Biochemist: How does a binder grip a largely helical surface where greasy side chains lie among acidic and basic ones? The target is a lipoate–protein ligase from a Candidatus Bathyarchaeota archaeon, possibly just one domain, and the binder is a nanobody, numbered sequentially along its chain.

Target: MERSADYKASGGKLVRIRLTEEAGHIRSVRITGDFFLIPEESVGKLEKMLEDTPLREQEIRLLVNRFYSATQAQGAGVTPDDFVKALLATREV

Starting nanobody: QVQLVESGGGLVQPGGSLRLSCAASGFDDSVKALGWFRQDPGKEREFVAALSLVLESPAYADSVKGRFTISRDNAKNTLYLQMNNPKPEDTAVYYCARGSSLYRILFGGRGIYWGQGTQVTVSS

Computed backbone of the complex, before any changes:
Amino acid sequence: MERSADYKASGGKLVRIRLTEEAGHIRSVRITGDFFLIPEESVGKLEKMLEDTPLREQEIRLLVNRFYSATQAQGAGVTPDDFVKALLATREV
Amino acid sequence: QVQLVESGGGLVQPGGSLRLSCAASGFDDSVKALGWFRQDPGKEREFVAALSLVLESPAYADSVKGRFTISRDNAKNTLYLQMNNPKPEDTAVYYCARGSSLYRILFGGRGIYWGQGTQVTVSS
Repeated sequence: MERSADYKASGGKLVRIRLTEEAGHIRSVRITGDFFLIPEESVGKLEKMLEDTPLREQEIRLLVNRFYSATQAQGAGVTPDDFVKALLATREV
Repeated sequence: QVQLVESGGGLVQPGGSLRLSCAASGFDDSVKALGWFRQDPGKEREFVAALSLVLESPAYADSVKGRFTISRDNAKNTLYLQMNNPKPEDTAVYYCARGSSLYRILFGGRGIYWGQGTQVTVSS
């Protein structure tokens, strides 16, 4: 099942999610937008670590927070919560 | 076929140290995380430590943070758990685990492959 969302972060940046879901779990995900993460390659690690994760808030939030802690990523115009909400927004019709 | 074989368990005194090993074979690109769990008789398995292969970083249960260290030797396909300053409440069967996501390890869910376990007993 393909899902997508365009989410406006609290800082005004766009976070665009495209994912495929199978049996309630993320099969693949692409995270794009006009936000900026440092280090810039960090988004790919977040995409890869979310594979085979349920599309549920508690699990998504744990993994996003783990991602920030492990990579020490810093975002311009985007927060960890913004990514969580963008991912969950893909569940809206 | 993936195989996980734990070893290194035994009797240890409080304040001592013990290192558990997990020989792991048959990994492919689908394996994204490794971990350690423990279980008291009659209770559910409890998360101890995880190593994300994507982030190349560890995560620990609060109860073991600062005392236990998870590490990996790629050349030997071996996962380790270094147990420093063990306490009587650390007594359990310790299981090595691997999963297709860090989520699988952190939440102990379906799709985790387990070893047979190794007993650690911390004398009181």

Structural biologist: It has to cover nonpolar patches without stranding charges. All structures and binding outcomes here are computed, with nothing measured.

Biochemist: The first step changes the nanobody by D29S in CDR1 and F107R in CDR3. D29 has no steady contact, while F107 rests against target E59 and L62.

Structural biologist: Predicted binding is improved, and this becomes the working design. S29 makes no steady contact either, but R107 forms a salt bridge with E59, while nanobody Y103 loses target T53. The charge pair may help, though the two changes arrive together.

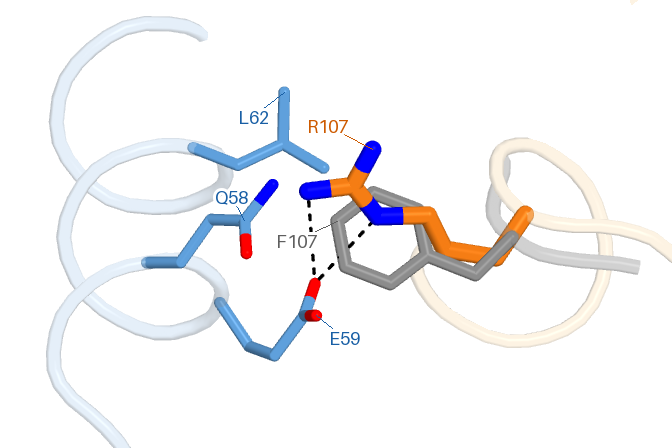
F107R beside target Q58, E59 and L62, with the old side chain gray, the new one orange and target residues blue. These views use one predicted model apiece and draw its polar contacts as dashes; some don't hold up in repeat predictions, and the text doesn't count them.

Biochemist: What about V54K in CDR2? The valine lies against target K45, K48 and M49.

Structural biologist: Predicted binding is far weaker, so valine stays. The model cannot place this variant reliably. A positive charge beside two target lysines is probably repelled.

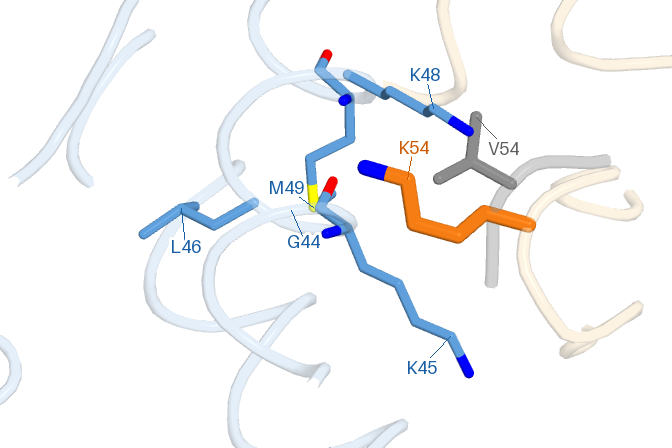
V54K laid onto the earlier pose, near target K45, K48 and M49.

Biochemist: Now V54I, E56D, G108D and I112L together. Only V54 has steady contacts, with those same three target residues.

Structural biologist: This comes out ahead in the prediction, and all four are kept. I54 touches the same trio, the others make no steady contact, and nanobody R107 now nestles against target E59 and L62. Isoleucine may better cover the methionine and lysine stems, but no single change can be credited.

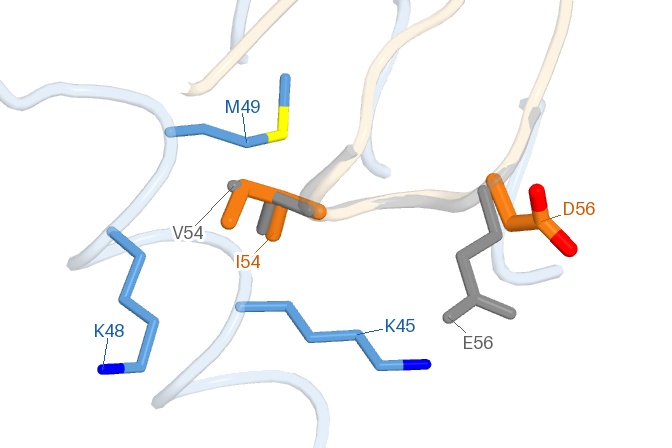
V54I and E56D, with target K45, K48 and M49.

Biochemist: And L102I in CDR3, where leucine touches target L63?

Structural biologist: It is predicted to bind worse, so leucine remains. I102 still reaches L63 and nanobody L55 gains target K45, but R107 lies less closely against E59. Branching nearer the backbone may nudge the loop.

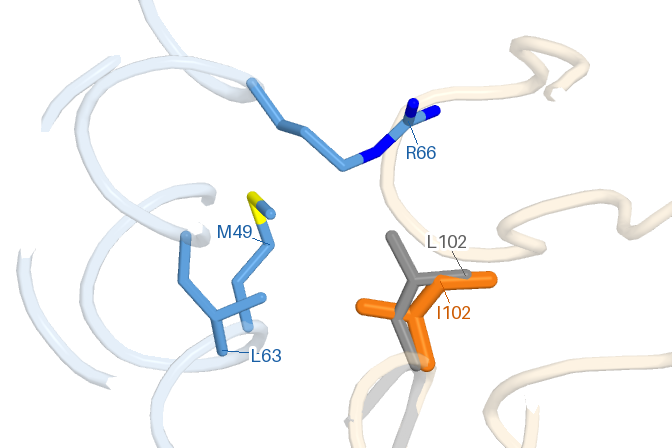
L102I near target M49, L63 and R66.

Biochemist: Take I54V, I105L, R107F and G111Y. I54 meets target K45, K48 and M49, and R107 meets E59 and L62. The other two have no steady partners.

Structural biologist: That is a far poorer predicted binder and is dropped. No dependable complex emerges. Phenylalanine cannot form the salt bridge, but the blame cannot be divided among four changes.

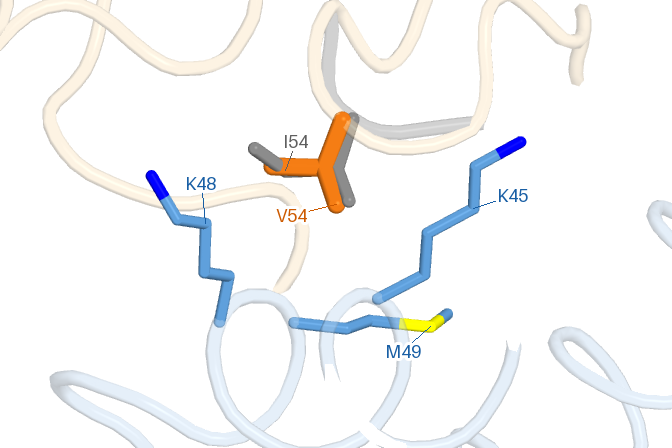
I54V beside target K45, K48 and M49.

Biochemist: What does L55D do? This CDR2 leucine sits against target M49, F67 and A70.

Structural biologist: Predicted binding is sharply reduced, and leucine stays. The binding geometry becomes uncertain. Burying a carboxylate in that nonpolar patch would likely cost its hydration with little in return.

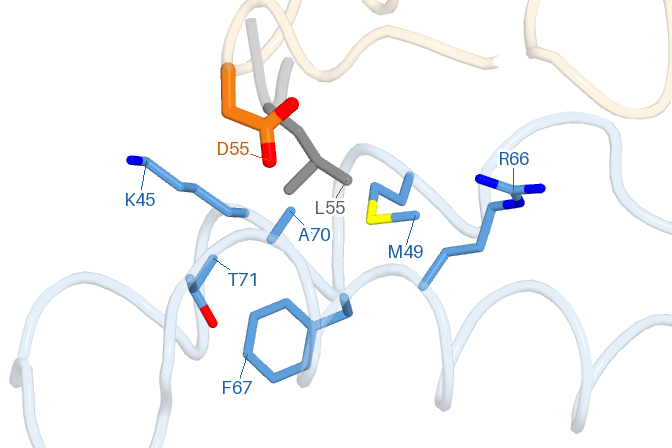
L55D laid onto the earlier pose, near target M49, F67 and A70.

Biochemist: And L55Y, replacing that leucine against the same patch?

Structural biologist: It too falls far behind in the prediction and is discarded, with no trustworthy placement. Tyrosine is largely nonpolar, so its bulk or hydroxyl may be the problem. The patch seems to need a particular shape as well as grease.

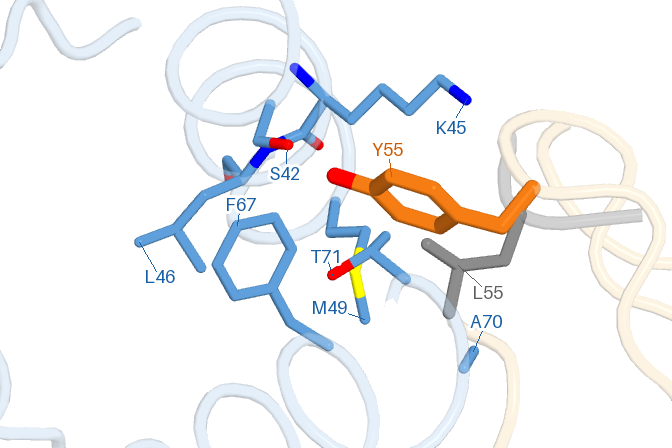
L55Y laid onto the earlier pose, near target M49, F67 and A70.

Biochemist: Next come S57N and L106V. S57 grazes target A70, and L106 leans on target R66.

Structural biologist: The pair is predicted to bind much worse, so neither is kept. The model settles on no clear arrangement. Valine may fall short of R66, or asparagine may crowd A70.

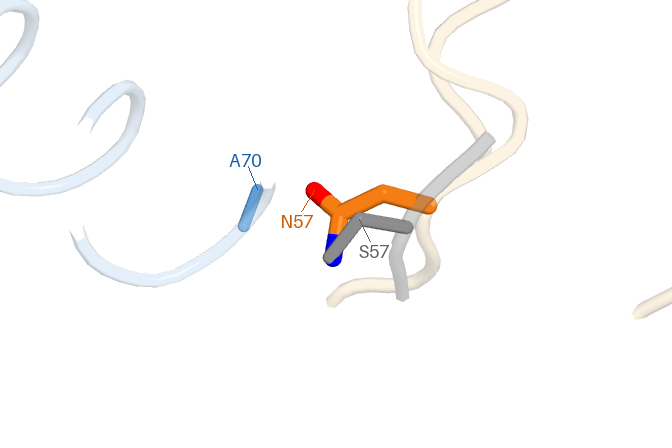
S57N beside target A70.

Biochemist: Consider L55F, S57H, L102V and R104Q. L55 covers target M49, F67 and A70, S57 brushes A70, L102 touches L63, and R104 forms a salt bridge with D52.

Structural biologist: Predicted binding is much weaker, and the working design stands. There is no reliable complex to inspect. A ring at 55 could crowd the patch, and glutamine removes a charge pair, but neither effect is isolated.

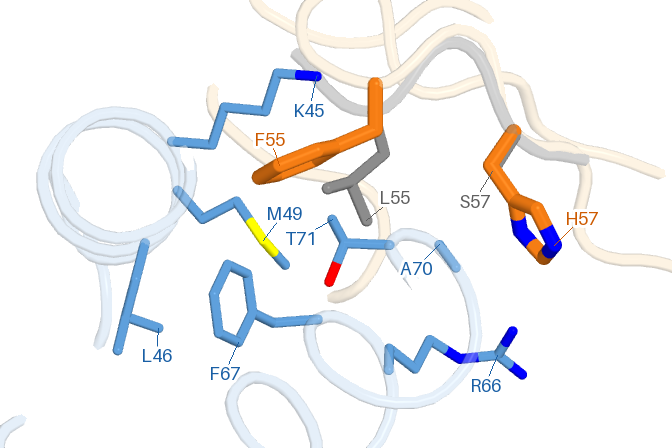
L55F and S57H laid onto the earlier pose, near target M49, R66, F67 and A70.

Biochemist: How about P58R with S101M? P58 lightly touches target R66, while S101 lies against target D52 and hydrogen-bonds to its backbone.

Structural biologist: They come out far behind in the prediction and are set aside. The nanobody's position is left in doubt. Methionine lacks serine's hydroxyl, and arginine would put like charges together near R66, so either could be responsible.

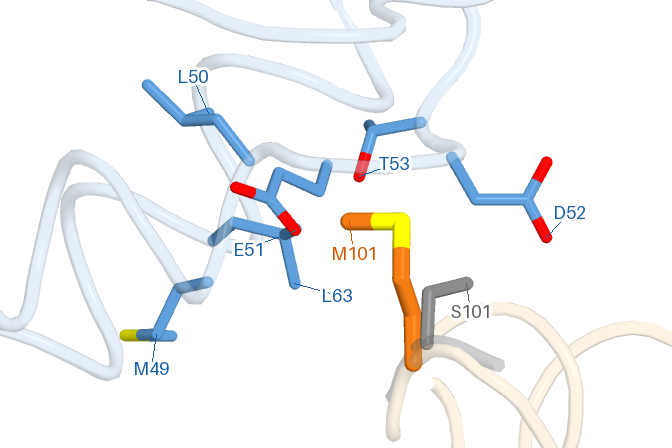
S101M laid onto the earlier pose, near target E51, D52 and T53.

Biochemist: What about R107K? Arginine lies along target E59 and L62, with a salt bridge to E59.

Structural biologist: Predicted binding is reduced, so arginine stays. Lysine retains L62 but loses E59. Charge alone seems insufficient, and arginine's longer reach and broad guanidinium group probably suit this glutamate better.

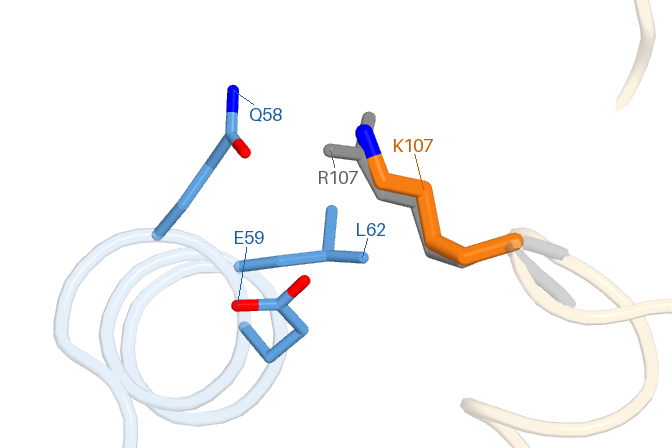
R107K near target Q58, E59 and L62.

Biochemist: And R107F alone, replacing that arginine on target E59 and L62 with the starting residue?

Structural biologist: It is a poorer predicted binder and is not adopted. The ring touches both residues, and nanobody Y103 regains target T53, but the salt bridge is gone. This isolates a preference for arginine, plausibly because it offers both packing and a charge pair.

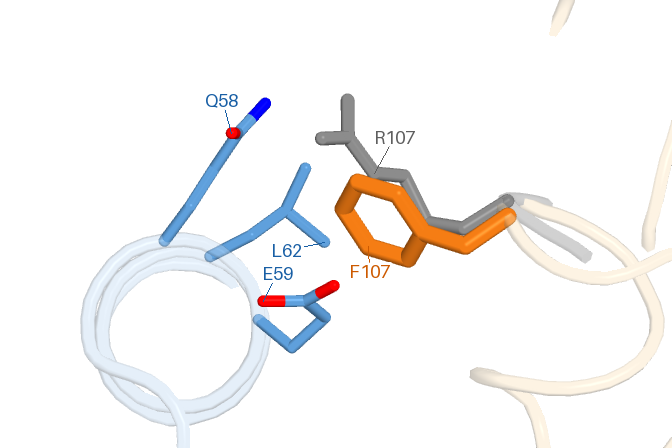
R107F near target Q58, E59 and L62.

Biochemist: Then V31I in CDR1, where valine has no steady contact with the target.

Structural biologist: Predicted binding is stronger, so I31 joins the working design. It makes no steady contact either, but the backbone of nanobody P58 recovers a hydrogen bond to target R66 that the starting design has. The effect may be indirect, and the contacts do not show how it arises.

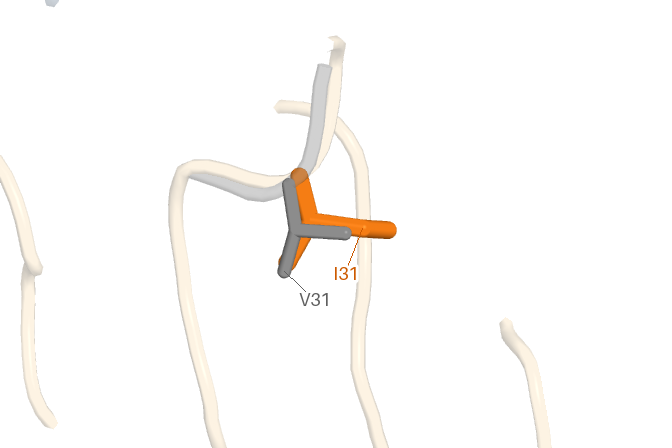
V31I, with no target residue close enough to draw.

Biochemist: Now Y103F and R104N. Y103 rests on target H25, P54 and E59, and R104 pairs with target D52.

Structural biologist: Predicted binding is greatly reduced, so both original residues stay. No convincing docked structure appears. Losing the salt bridge is a likely cause, though the missing tyrosine hydroxyl could matter too.

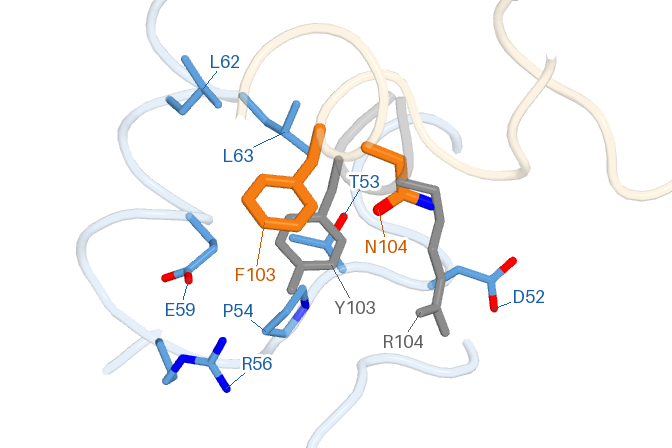
Y103F and R104N near target D52, P54, R56 and E59.

Biochemist: What about S100G, S101I, Y103N and R104S? Both serines hydrogen-bond to target D52, R104 pairs with its charge, and Y103 touches target H25, P54 and E59.

Structural biologist: This variant is predicted to bind far worse and is dropped. The model cannot locate it with confidence. Removing three partners of D52 and an aromatic ring probably dismantles much of CDR3's grip.

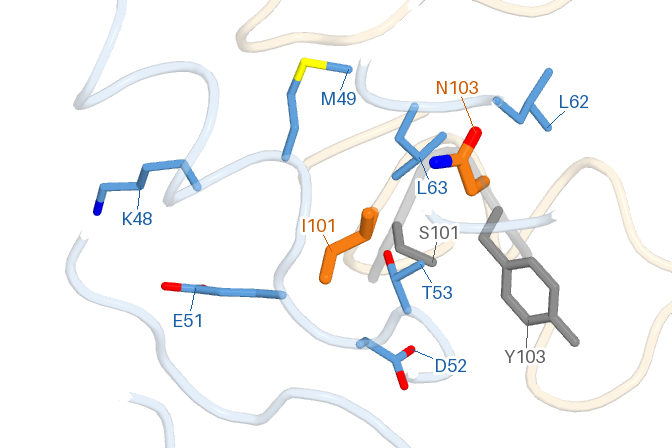
Y103N and S101I laid onto the earlier pose, near target D52, T53 and L63.

Biochemist: Take L34M, I105L, R107F and G109P. Only R107 has steady contacts, with target E59 and L62.

Structural biologist: The set lands far behind in the prediction, and none is kept. F107 touches target Q58, E59 and L62 without a salt bridge, and the others make no steady contact. R107F alone costs less on the preceding working design, so the companions may disturb the nanobody's own conformation, which contacts cannot confirm.

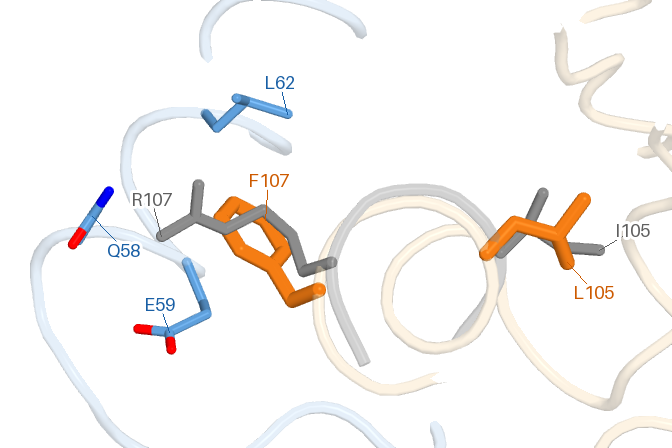
R107F and I105L, with target Q58, E59 and L62.

Biochemist: And L102W, Y103W, R104I and G111Y? L102 now only skims target L63 and R66, Y103 meets H25, P54 and E59, R104 pairs with D52, and G111 has no steady partner.

Structural biologist: Predicted binding is far weaker, leaving the working design as it is. No credible complex forms in the model. Three larger rings may crowd the loop, and isoleucine cannot pair with aspartate, but these causes are inseparable here.

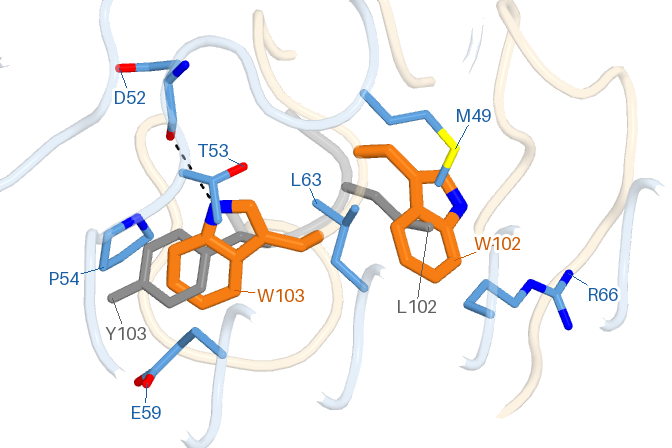
Y103W and L102W near target P54, E59, L63 and R66.

Biochemist: What does S101E do alone? The serine sits against target D52, bonded to its backbone.

Structural biologist: It gives a much poorer predicted binder, so serine stays. The placement becomes unreliable. Glutamate cannot donate that hydrogen bond and brings negative charge near target E51 and D52. Since the sets containing methionine or isoleucine here also fare poorly, a small donor probably fits best.

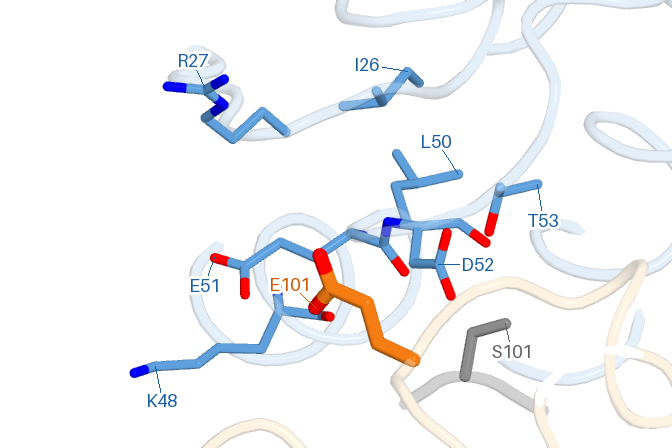
S101E laid onto the earlier pose, near target E51, D52 and T53.

Biochemist: And I54V with R107F? I54 touches target K45, K48 and M49, and R107 engages E59 and L62.

Structural biologist: The pair comes out behind in the prediction and is not kept. Both retain their neighbors, while nanobody K32 touches target K48 and Y103 hydrogen-bonds to target R56. Those gains apparently do not offset the lost salt bridge. Since R107F alone also trails, valine's share is unclear.

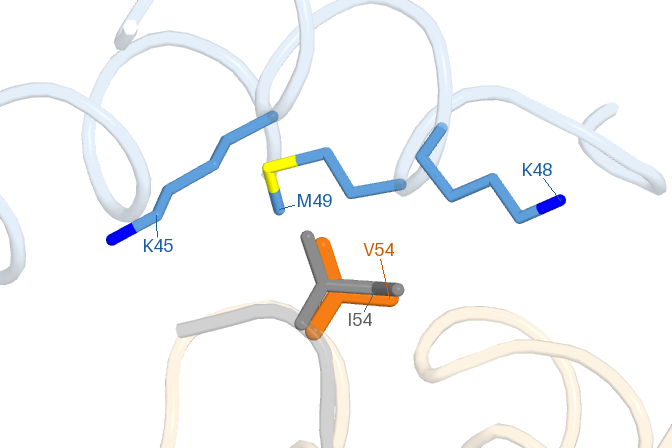
I54V near target K45, K48 and M49.

Biochemist: Which design is best overall?

Structural biologist: The one carrying D29S, V31I, V54I, E56D, F107R, G108D and I112L. It is predicted to bind far better than the start, with a confidently modelled interface.

Final nanobody: QVQLVESGGGLVQPGGSLRLSCAASGFDSSIKALGWFRQDPGKEREFVAALSLILDSPAYADSVKGRFTISRDNAKNTLYLQMNNPKPEDTAVYYCARGSSLYRILRDGRGLYWGQGTQVTVSS

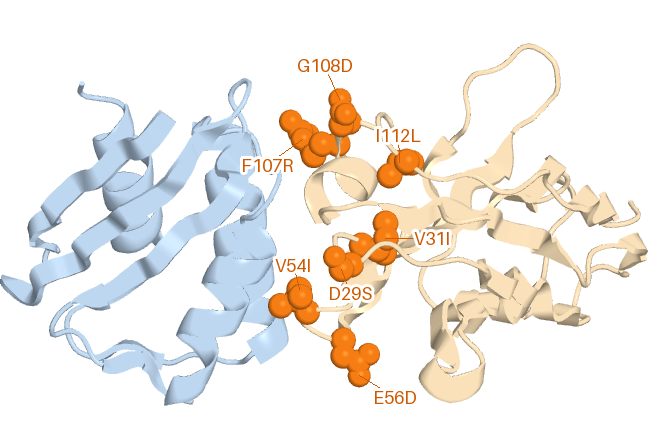
The final complex, with the target pale blue, the nanobody pale orange and side chains differing from the start as orange spheres.

Biochemist: So what does this target want from a binder?

Structural biologist: The predictions favor aliphatic side chains in CDR2: isoleucine or valine at 54 against target K45, K48 and M49, and leucine at 55 against M49, F67 and A70. Nearby, nanobody P58's backbone bonds to target R66.

On the acidic side, they favor keeping nanobody S100, S101 and R104 around target D52, and Y103 against H25, P54 and E59, although among these only S101 is changed alone. Arginine at 107 suits target E59 and L62 better than lysine or phenylalanine. In CDR1, K32 pairs with target E51, and isoleucine is preferred at 31 without steady contact.

They argue against lysine at 54, aspartate or an aromatic ring at 55, glutamate at 101, isoleucine for leucine at 102, and combinations that strip target D52 of its partners.